Interviewer: The target is the dual-action ribosomal maturation protein DarP from Oceanospirillaceae.

Target sequence: MSSKDFSKESDQEIELVSRSQVKREAEELQKLGGRITELRLDQQAKVPMSERLAEACAEMTRITSNGAKKRQLQYIGKLMRTEDADAIRVAIDQFDSASAAHNQKFHALEQLRERLIAGDKSALSEVMEKFENCDMQHLRALIRNAQKERKENKPPANFRKVFQYLRDLDDES

Starting minibinder: SEERLVREALRFLRERGGSPGAREEAAPELFERLMELTGDYDEAEDIYIRTMFEFFRERRRRRRQ

Computed backbone of the complex, before any changes:
Amino acid sequence: MSSKDFSKESDQEIELVSRSQVKREAEELQKLGGRITELRLDQQAKVPMSERLAEACAEMTRITSNGAKKRQLQYIGKLMRTEDADAIRVAIDQFDSASAAHNQKFHALEQLRERLIAGDKSALSEVMEKFENCDMQHLRALIRNAQKERKENKPPANFRKVFQYLRDLDDES
Amino acid sequence: SEERLVREALRFLRERGGSPGAREEAAPELFERLMELTGDYDEAEDIYIRTMFEFFRERRRRRRQ
């Protein structure tokens, strides 16, 4: 016994709803379910979904065969029919916007790090203007050590520390 | 003395104006002059950092007033 078809029967007006329109709506739900599985697991935990759907999405990380993945995605799509799709879409869209902003900020800090290590004094001033509480003696030491690592072809330990410090400063401002 | 060079460097920056673009253009020129005066990269950088620290400290204080 299949469950009631969604939405089409819950509308108060009986319209000429084509069978291809119903199929498109089902495909949109399946695509939305697929978007959940593309999130990191910590992000999935924040999506307002049932425990069953959450378990089905998490299982995708353990599946290695393409055929099994396809079947799991179809199952997830079926589960989506009984979920609050609008709430799920809102949650996913917030992560997409935050992920884009996070990546843009991440790249800006990487570019600032490269300018600092290159000896660009305007980059140094930019740090001082943006980050009032920056410990310039500490930053200077990290930059000098990163330059030395690069010159001596050593592991880039201080190169990574410069980025981490800039990121810490950015989080505090 | 280092304090004298900081004061002169601050004057240099104040004369160039306060816009970010003007400072971005002035920064390499200021550092080059500090290198000429000190003959030492570390000393020139110390003076540069102290100068920029005081410059931004003054601007932040004015914005709060």

Designer: Every structure and every effect on binding here is a computer prediction, not a measurement.

Interviewer: The first trial makes two replacements in the binder's third helix, p.Asp42Tyr and p.Arg60His. What happens?

Designer: Predicted affinity falls sharply. In the starting design, Asp42 forms a salt bridge with target Arg144, while Arg60 pairs with target Glu132 and hydrogen-bonds to the backbone of target Met128 and Glu129. The variant cannot be placed reliably, and neither replacement can be blamed alone.

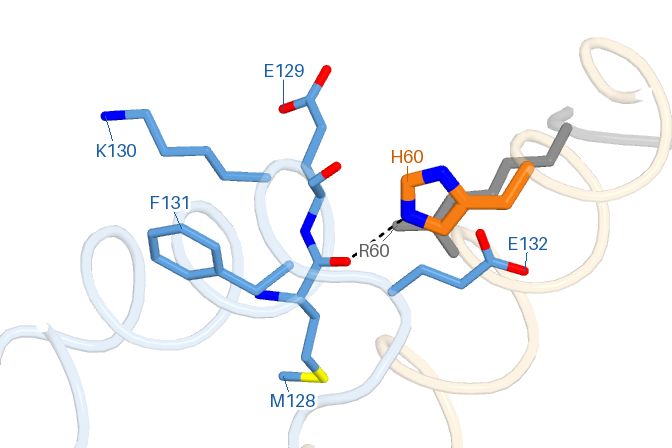
The binder's p.Arg60His, old side chain gray and new orange, with target Met128, Glu129 and Glu132 in blue. The close-ups each come from a single predicted structure, whose polar contacts are dashed; the description keeps to bonds found in a majority of the models.

Interviewer: What if p.Asp42Tyr is paired with p.Phe56Arg?

Designer: That also brings a large predicted loss. Binder Phe56, in the third helix, rests against target Ser125, Met128 and Glu129. Giving up this ring along with Asp42's charge leaves no dependable binding mode. The shared tyrosine is a suspect, but it is not isolated.

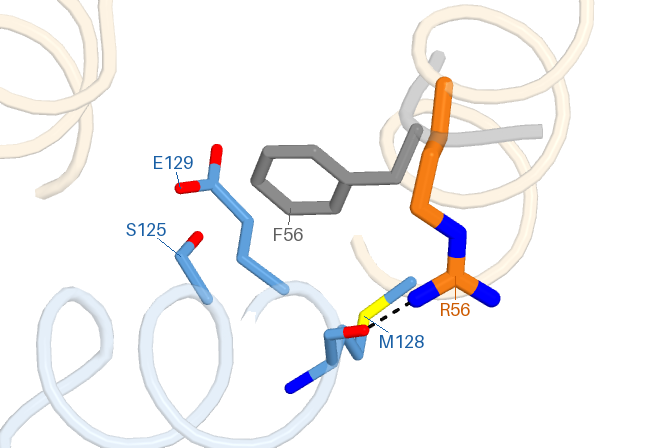
The binder's p.Phe56Arg beside target Ser125, Met128 and Glu129.

Interviewer: How does p.Phe31Glu fare, in the binder's second helix?

Designer: It badly underperforms in silico. Phe31 lies against target Lys121. Glutamate might seem a natural partner, but lysine also has a long hydrocarbon stem, which the ring may cover better. That is an inference, since the variant's placement is uncertain.

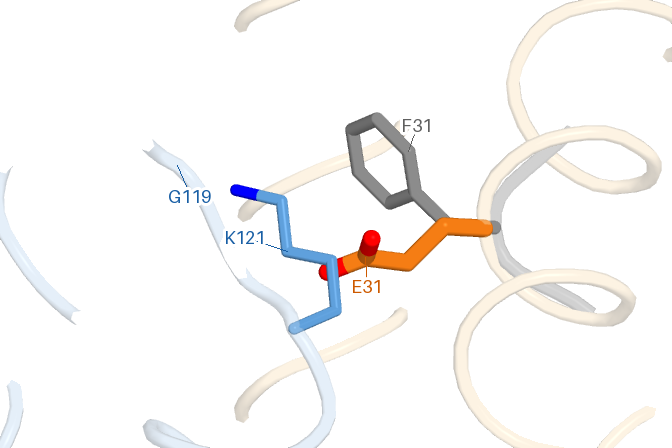
The binder's p.Phe31Glu, overlaid on the earlier pose, with target Gly119 and Lys121.

Interviewer: And p.Glu45Leu, in the third helix?

Designer: It is expected to reduce affinity greatly. Binder Glu45 forms salt bridges with target Lys121, Arg140 and Arg144 and touches target Leu124. Leucine still meets Lys121 and Arg140 but cannot balance their charge, which probably explains the loss. A new bridge from binder Arg59 to target Glu129 does not compensate.

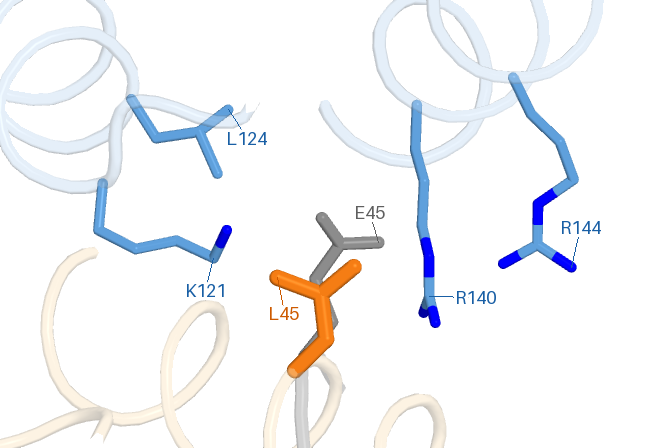
The binder's p.Glu45Leu among target Lys121, Leu124, Arg140 and Arg144.

Interviewer: One helical turn along, what does p.Ile49Phe do?

Designer: The modelled interface deteriorates severely. Binder Ile49 nestles against target Leu124, Met128, Met136 and Arg140, and phenylalanine keeps all but Met128. Other contacts shift: binder Met52 also leaves Met128, and binder Glu24 comes near the like-charged target Glu126. The ring may be too bulky for this largely nonpolar patch.

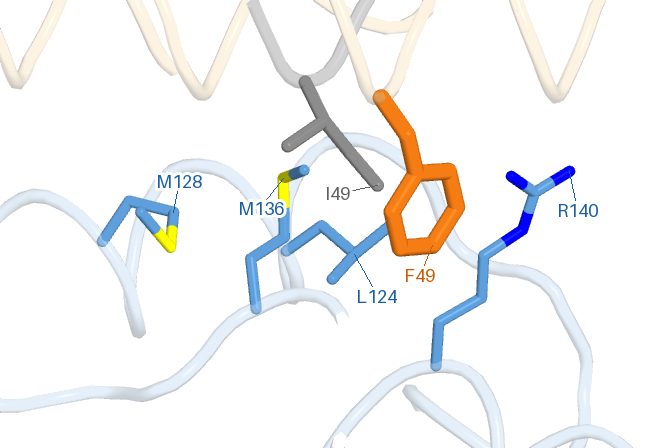
The binder's p.Ile49Phe with target Leu124, Met128, Met136 and Arg140.

Interviewer: What about p.Tyr41Phe, earlier in that helix?

Designer: Predicted affinity falls. Binder Tyr41 hydrogen-bonds to target Lys121, whereas phenylalanine only grazes target Lys121 and Arg144. The side chains differ by just a hydroxyl, so that bond seems worth keeping.

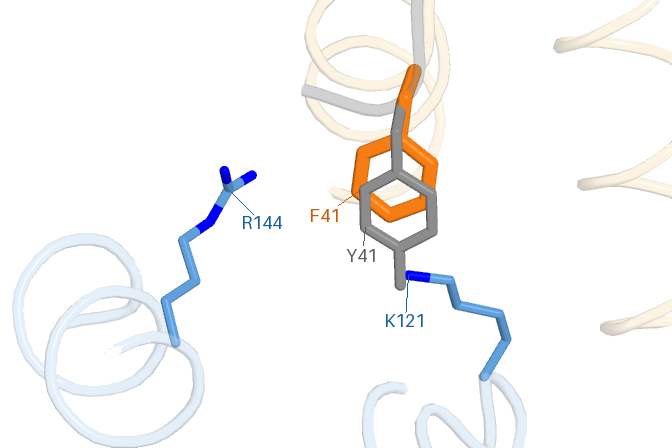
The binder's p.Tyr41Phe near target Lys121 and Arg144.

Interviewer: How does p.Arg60Ala compare with the incumbent, still the starting design?

Designer: It underperforms in silico. Alanine cannot reach the target backbone or target Glu132 as arginine does, and binder Arg64 loses its own bridge to Glu132. Binder Arg59 picks up target Glu129, apparently too little to make up the difference.

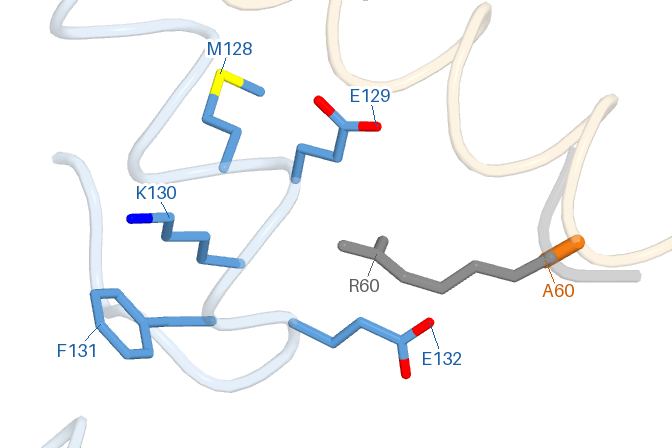
The binder's p.Arg60Ala with the target stretch from Met128 to Glu132.

Interviewer: What comes of reversing a charge with p.Glu45Lys?

Designer: A large predicted loss. The binder glutamate that pairs with target Lys121, Arg140 and Arg144 becomes another positive residue. Repulsion is the likely cause, though there is no trustworthy arrangement of the complex to inspect.

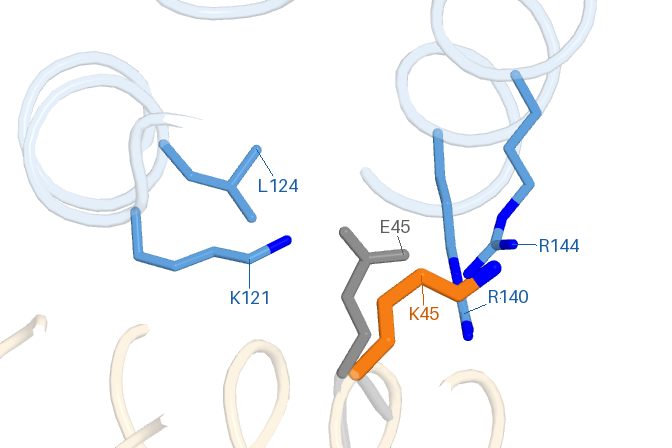
The binder's p.Glu45Lys, overlaid on the earlier pose, with target Lys121, Arg140 and Arg144.

Interviewer: And p.Met52Thr, midway along the third helix?

Designer: Predicted affinity rises, and this becomes the incumbent. Threonine touches target Ser125 and Met128 just as methionine does, while binder Arg60 loses its salt bridge to target Glu132. A shorter, less flexible side chain may fit more easily, but the contacts do not explain the gain.

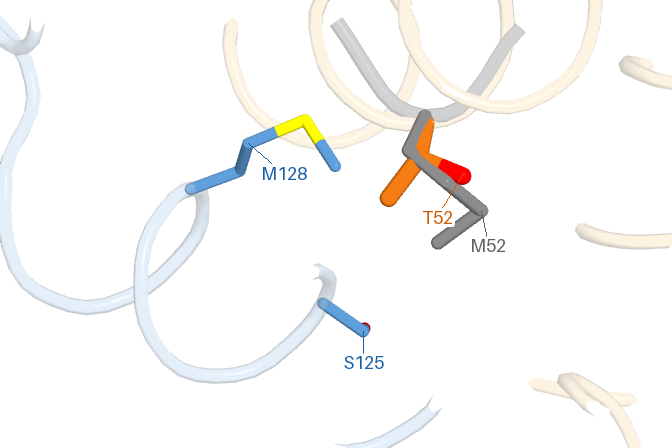
The binder's p.Met52Thr beside target Ser125 and Met128.

Interviewer: With binder Thr52 in place, what does p.Tyr48Phe do a turn away?

Designer: The modelled interface improves, and the replacement is kept. Tyr48 hydrogen-bonds to the backbone of target Lys121 and leans on that residue and target Leu124. Phenylalanine gives up the bond, keeps both neighbours and adds target Met128, while binder Ile49 gains contact with Leu124. Here, unlike at binder position 41, nonpolar packing seems worth more than the hydroxyl.

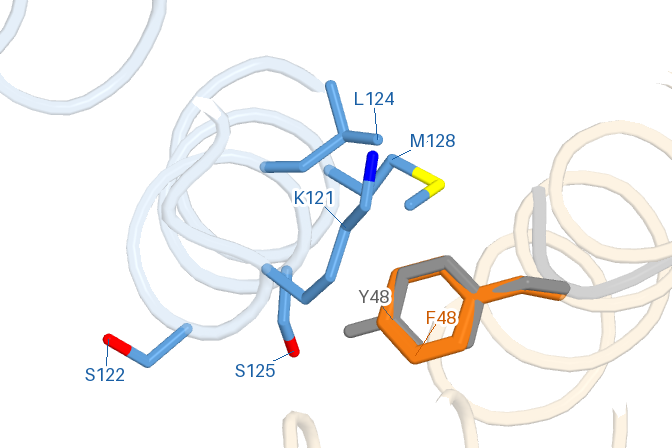
The binder's p.Tyr48Phe with target Lys121, Leu124 and Met128.

Interviewer: How does this incumbent respond to p.Glu45Gln?

Designer: With a predicted loss. Glutamine hydrogen-bonds to target Lys121 and touches target Arg140, but glutamate's salt bridges are gone, as is the one from binder Asp42 to target Arg144. Since the shape hardly changes, the charge itself appears to matter.

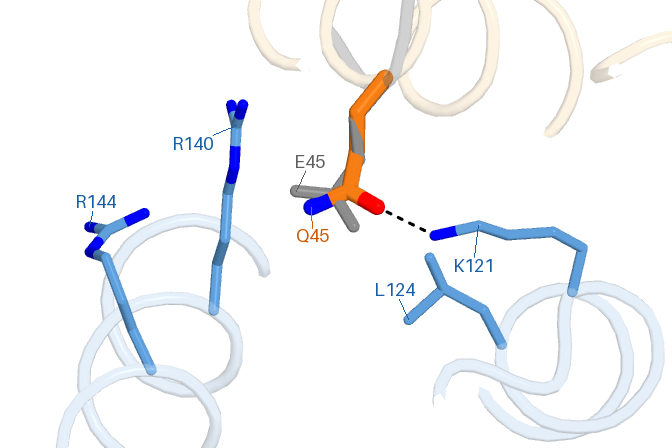
The binder's p.Glu45Gln among target Lys121, Arg140 and Arg144.

Interviewer: What about p.Arg60Lys?

Designer: It is expected to reduce affinity. Lysine makes a salt bridge with target Glu132 but lacks arginine's hydrogen bonds to the backbone of target Met128 and Glu129. Positive charge alone seems insufficient, and arginine's broad guanidinium group can serve several acceptors at once.

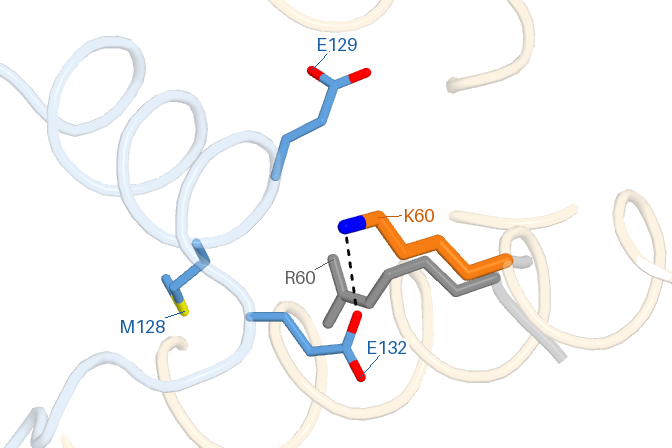
The binder's p.Arg60Lys near target Met128, Glu129 and Glu132.

Interviewer: And p.Ile49Tyr?

Designer: Predicted affinity falls steeply. Tyrosine retains isoleucine's contacts with target Leu124, Met128 and Met136 and adds target Arg140, but binder Phe48 comes away from Met128. As with phenylalanine at this position, a ring seems to disturb the packing of its neighbours.

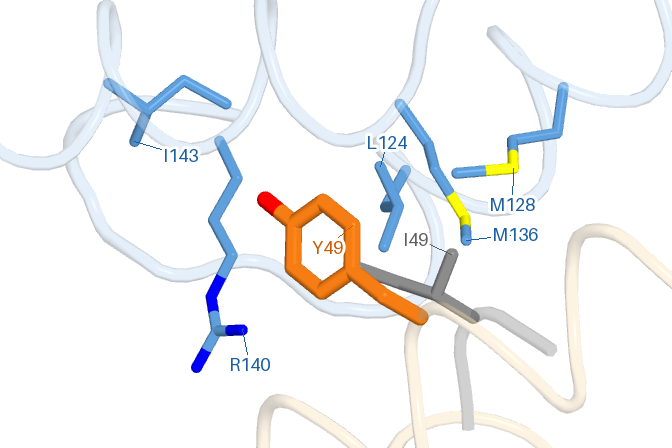
The binder's p.Ile49Tyr with target Leu124, Met128, Met136 and Arg140.

Interviewer: What is the result of p.Arg60Pro?

Designer: The modelled interface deteriorates greatly. Arginine's hold on target Met128, Glu129 and Glu132 disappears, and proline finds no lasting partner. Binder Phe48, Phe53 and Arg64 also lose their links to target Met128, Met136 and Glu132, respectively. Proline probably distorts the helix as well.

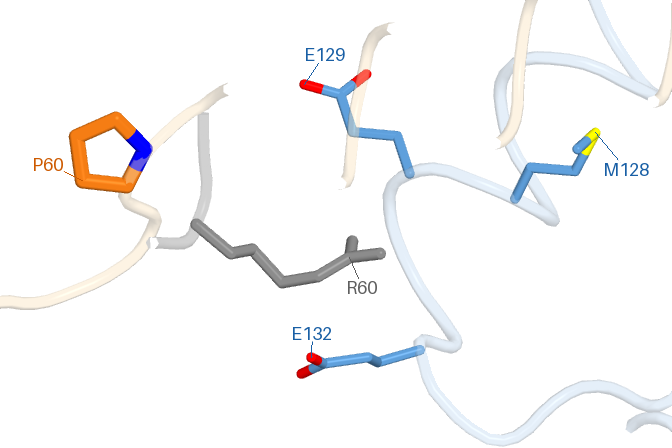
The binder's p.Arg60Pro beside target Met128, Glu129 and Glu132.

Interviewer: How does p.Phe48Trp fare?

Designer: It underperforms in silico by a wide margin. Tryptophan keeps phenylalanine's contacts with target Lys121, Leu124 and Met128 and adds target Ser125, but binder Ala27 parts from target Ser122. The larger ring may wedge the binder's second helix away.

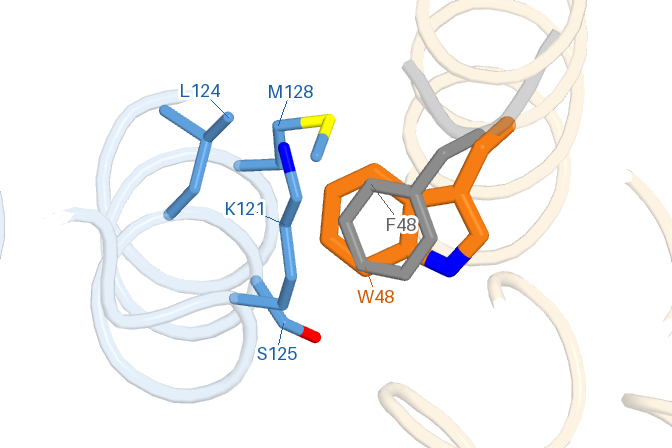
The binder's p.Phe48Trp with target Lys121, Leu124, Ser125 and Met128.

Interviewer: What happens with p.Thr51Ala and p.Phe53Gln together, both in the third helix?

Designer: The pair outperforms in silico and is carried forward. Binder position 51 has no persistent target contact before or after. Phe53 touches target Met128 and Met136, while glutamine keeps only Met128. Alanine may favor the helix, but the contacts offer no clear explanation, and this trial cannot divide the credit.

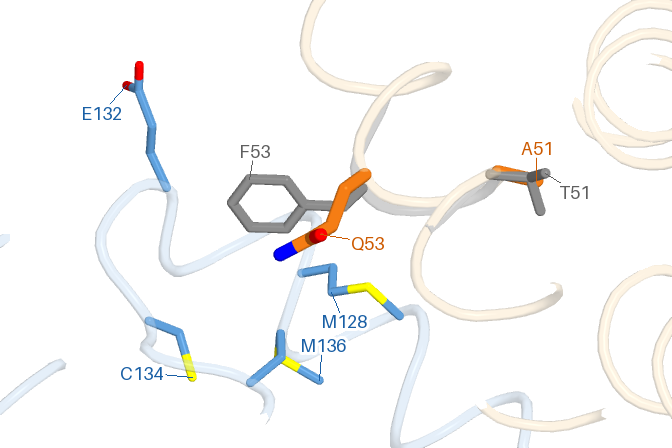
The binder's p.Phe53Gln and p.Thr51Ala with target Met128, Glu132, Cys134 and Met136.

Interviewer: And p.Glu45Tyr combined with p.Arg60His?

Designer: Predicted affinity falls. Binder Tyr45 stays against target Leu124 and Arg140 without glutamate's salt bridges. Binder His60 hydrogen-bonds to target Glu132 but lacks arginine's salt bridge and backbone bonds. Binder Phe48 and Ile49 lose some packing too, and either replacement could be responsible.

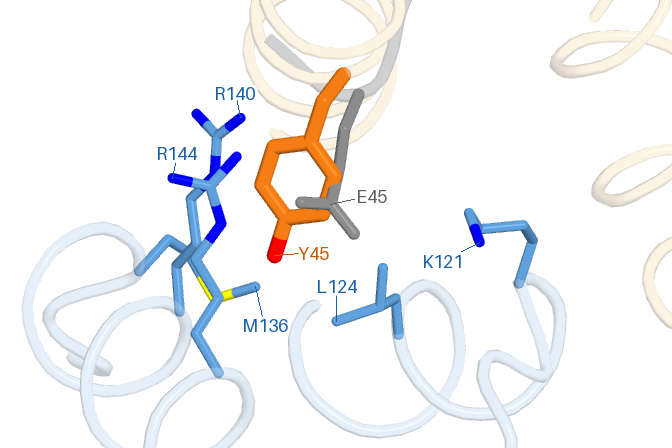
The binder's p.Glu45Tyr among target Lys121, Leu124, Arg140 and Arg144.

Interviewer: What about p.Ala27Leu, in the second helix, with p.Glu45Asn?

Designer: That gives a large predicted loss. Binder Ala27 sits against target Ser122, whereas leucine merely brushes that area. Binder Asn45 trades glutamate's salt bridges for a hydrogen bond to target Lys121. The missing charge fits the other trials at position 45, though leucine may contribute.

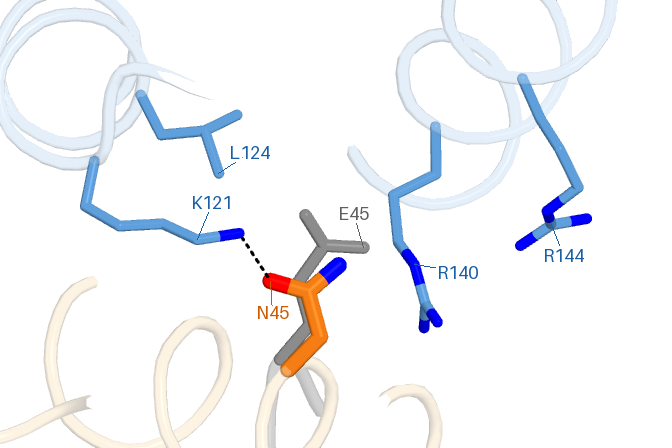
The binder's p.Glu45Asn near target Lys121, Arg140 and Arg144.

Interviewer: What does p.Gln53Met do?

Designer: Predicted affinity is essentially unchanged, so the incumbent keeps Gln53. Both side chains touch target Met128, which suggests that a flexible residue of this size serves whether or not it is polar.

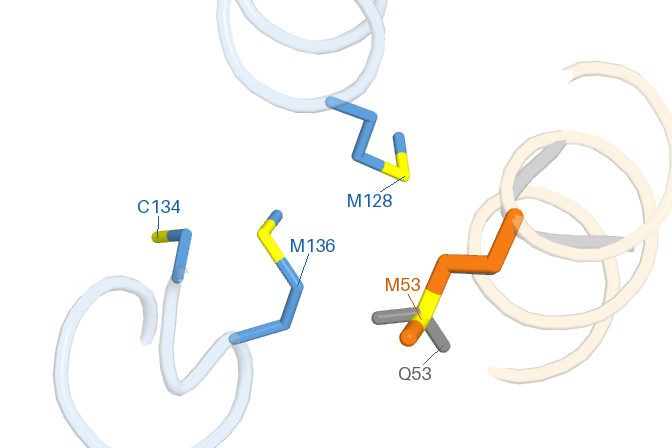
The binder's p.Gln53Met with target Met128, Cys134 and Met136.

Interviewer: Which design comes out best overall?

Designer: The one carrying p.Tyr48Phe, p.Thr51Ala, p.Met52Thr and p.Phe53Gln. It far outperforms the starting design in silico, and its interface is modelled with confidence.

Its sequence: SEERLVREALRFLRERGGSPGAREEAAPELFERLMELTGDYDEAEDIFIRATQEFFRERRRRRRQ

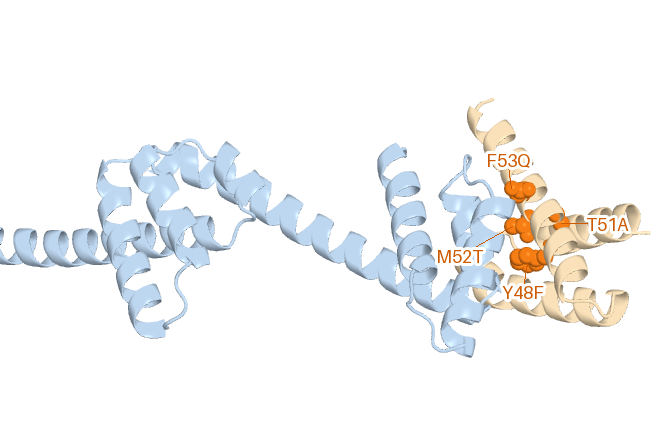
The final complex, target pale blue and binder pale orange, with side chains that differ from the start as orange spheres.

Interviewer: So what does this target want from a binder?

Designer: The predictions favor a helix with an acidic start, a compact middle and a basic end. Binder Glu45 faces target Lys121, Arg140 and Arg144, supported by binder Asp42 and Asp46, and every variant without it underperforms. Target Lys121 also takes a hydrogen bond from binder Tyr41 and cover from binder Phe31. At the far end, binder position 60 does best as arginine, which grips the target backbone and joins binder Arg64 at target Glu132.

In between, around target Leu124, Met128 and Met136, the predictions favor binder Phe48, Ile49 and a small Thr52, with glutamine or methionine at 53. They argue against a neutral or positive residue at binder position 45, an acid at 31, phenylalanine at 41, tryptophan at 48, aromatic rings at 49 and, of the single replacements at 60, proline above all.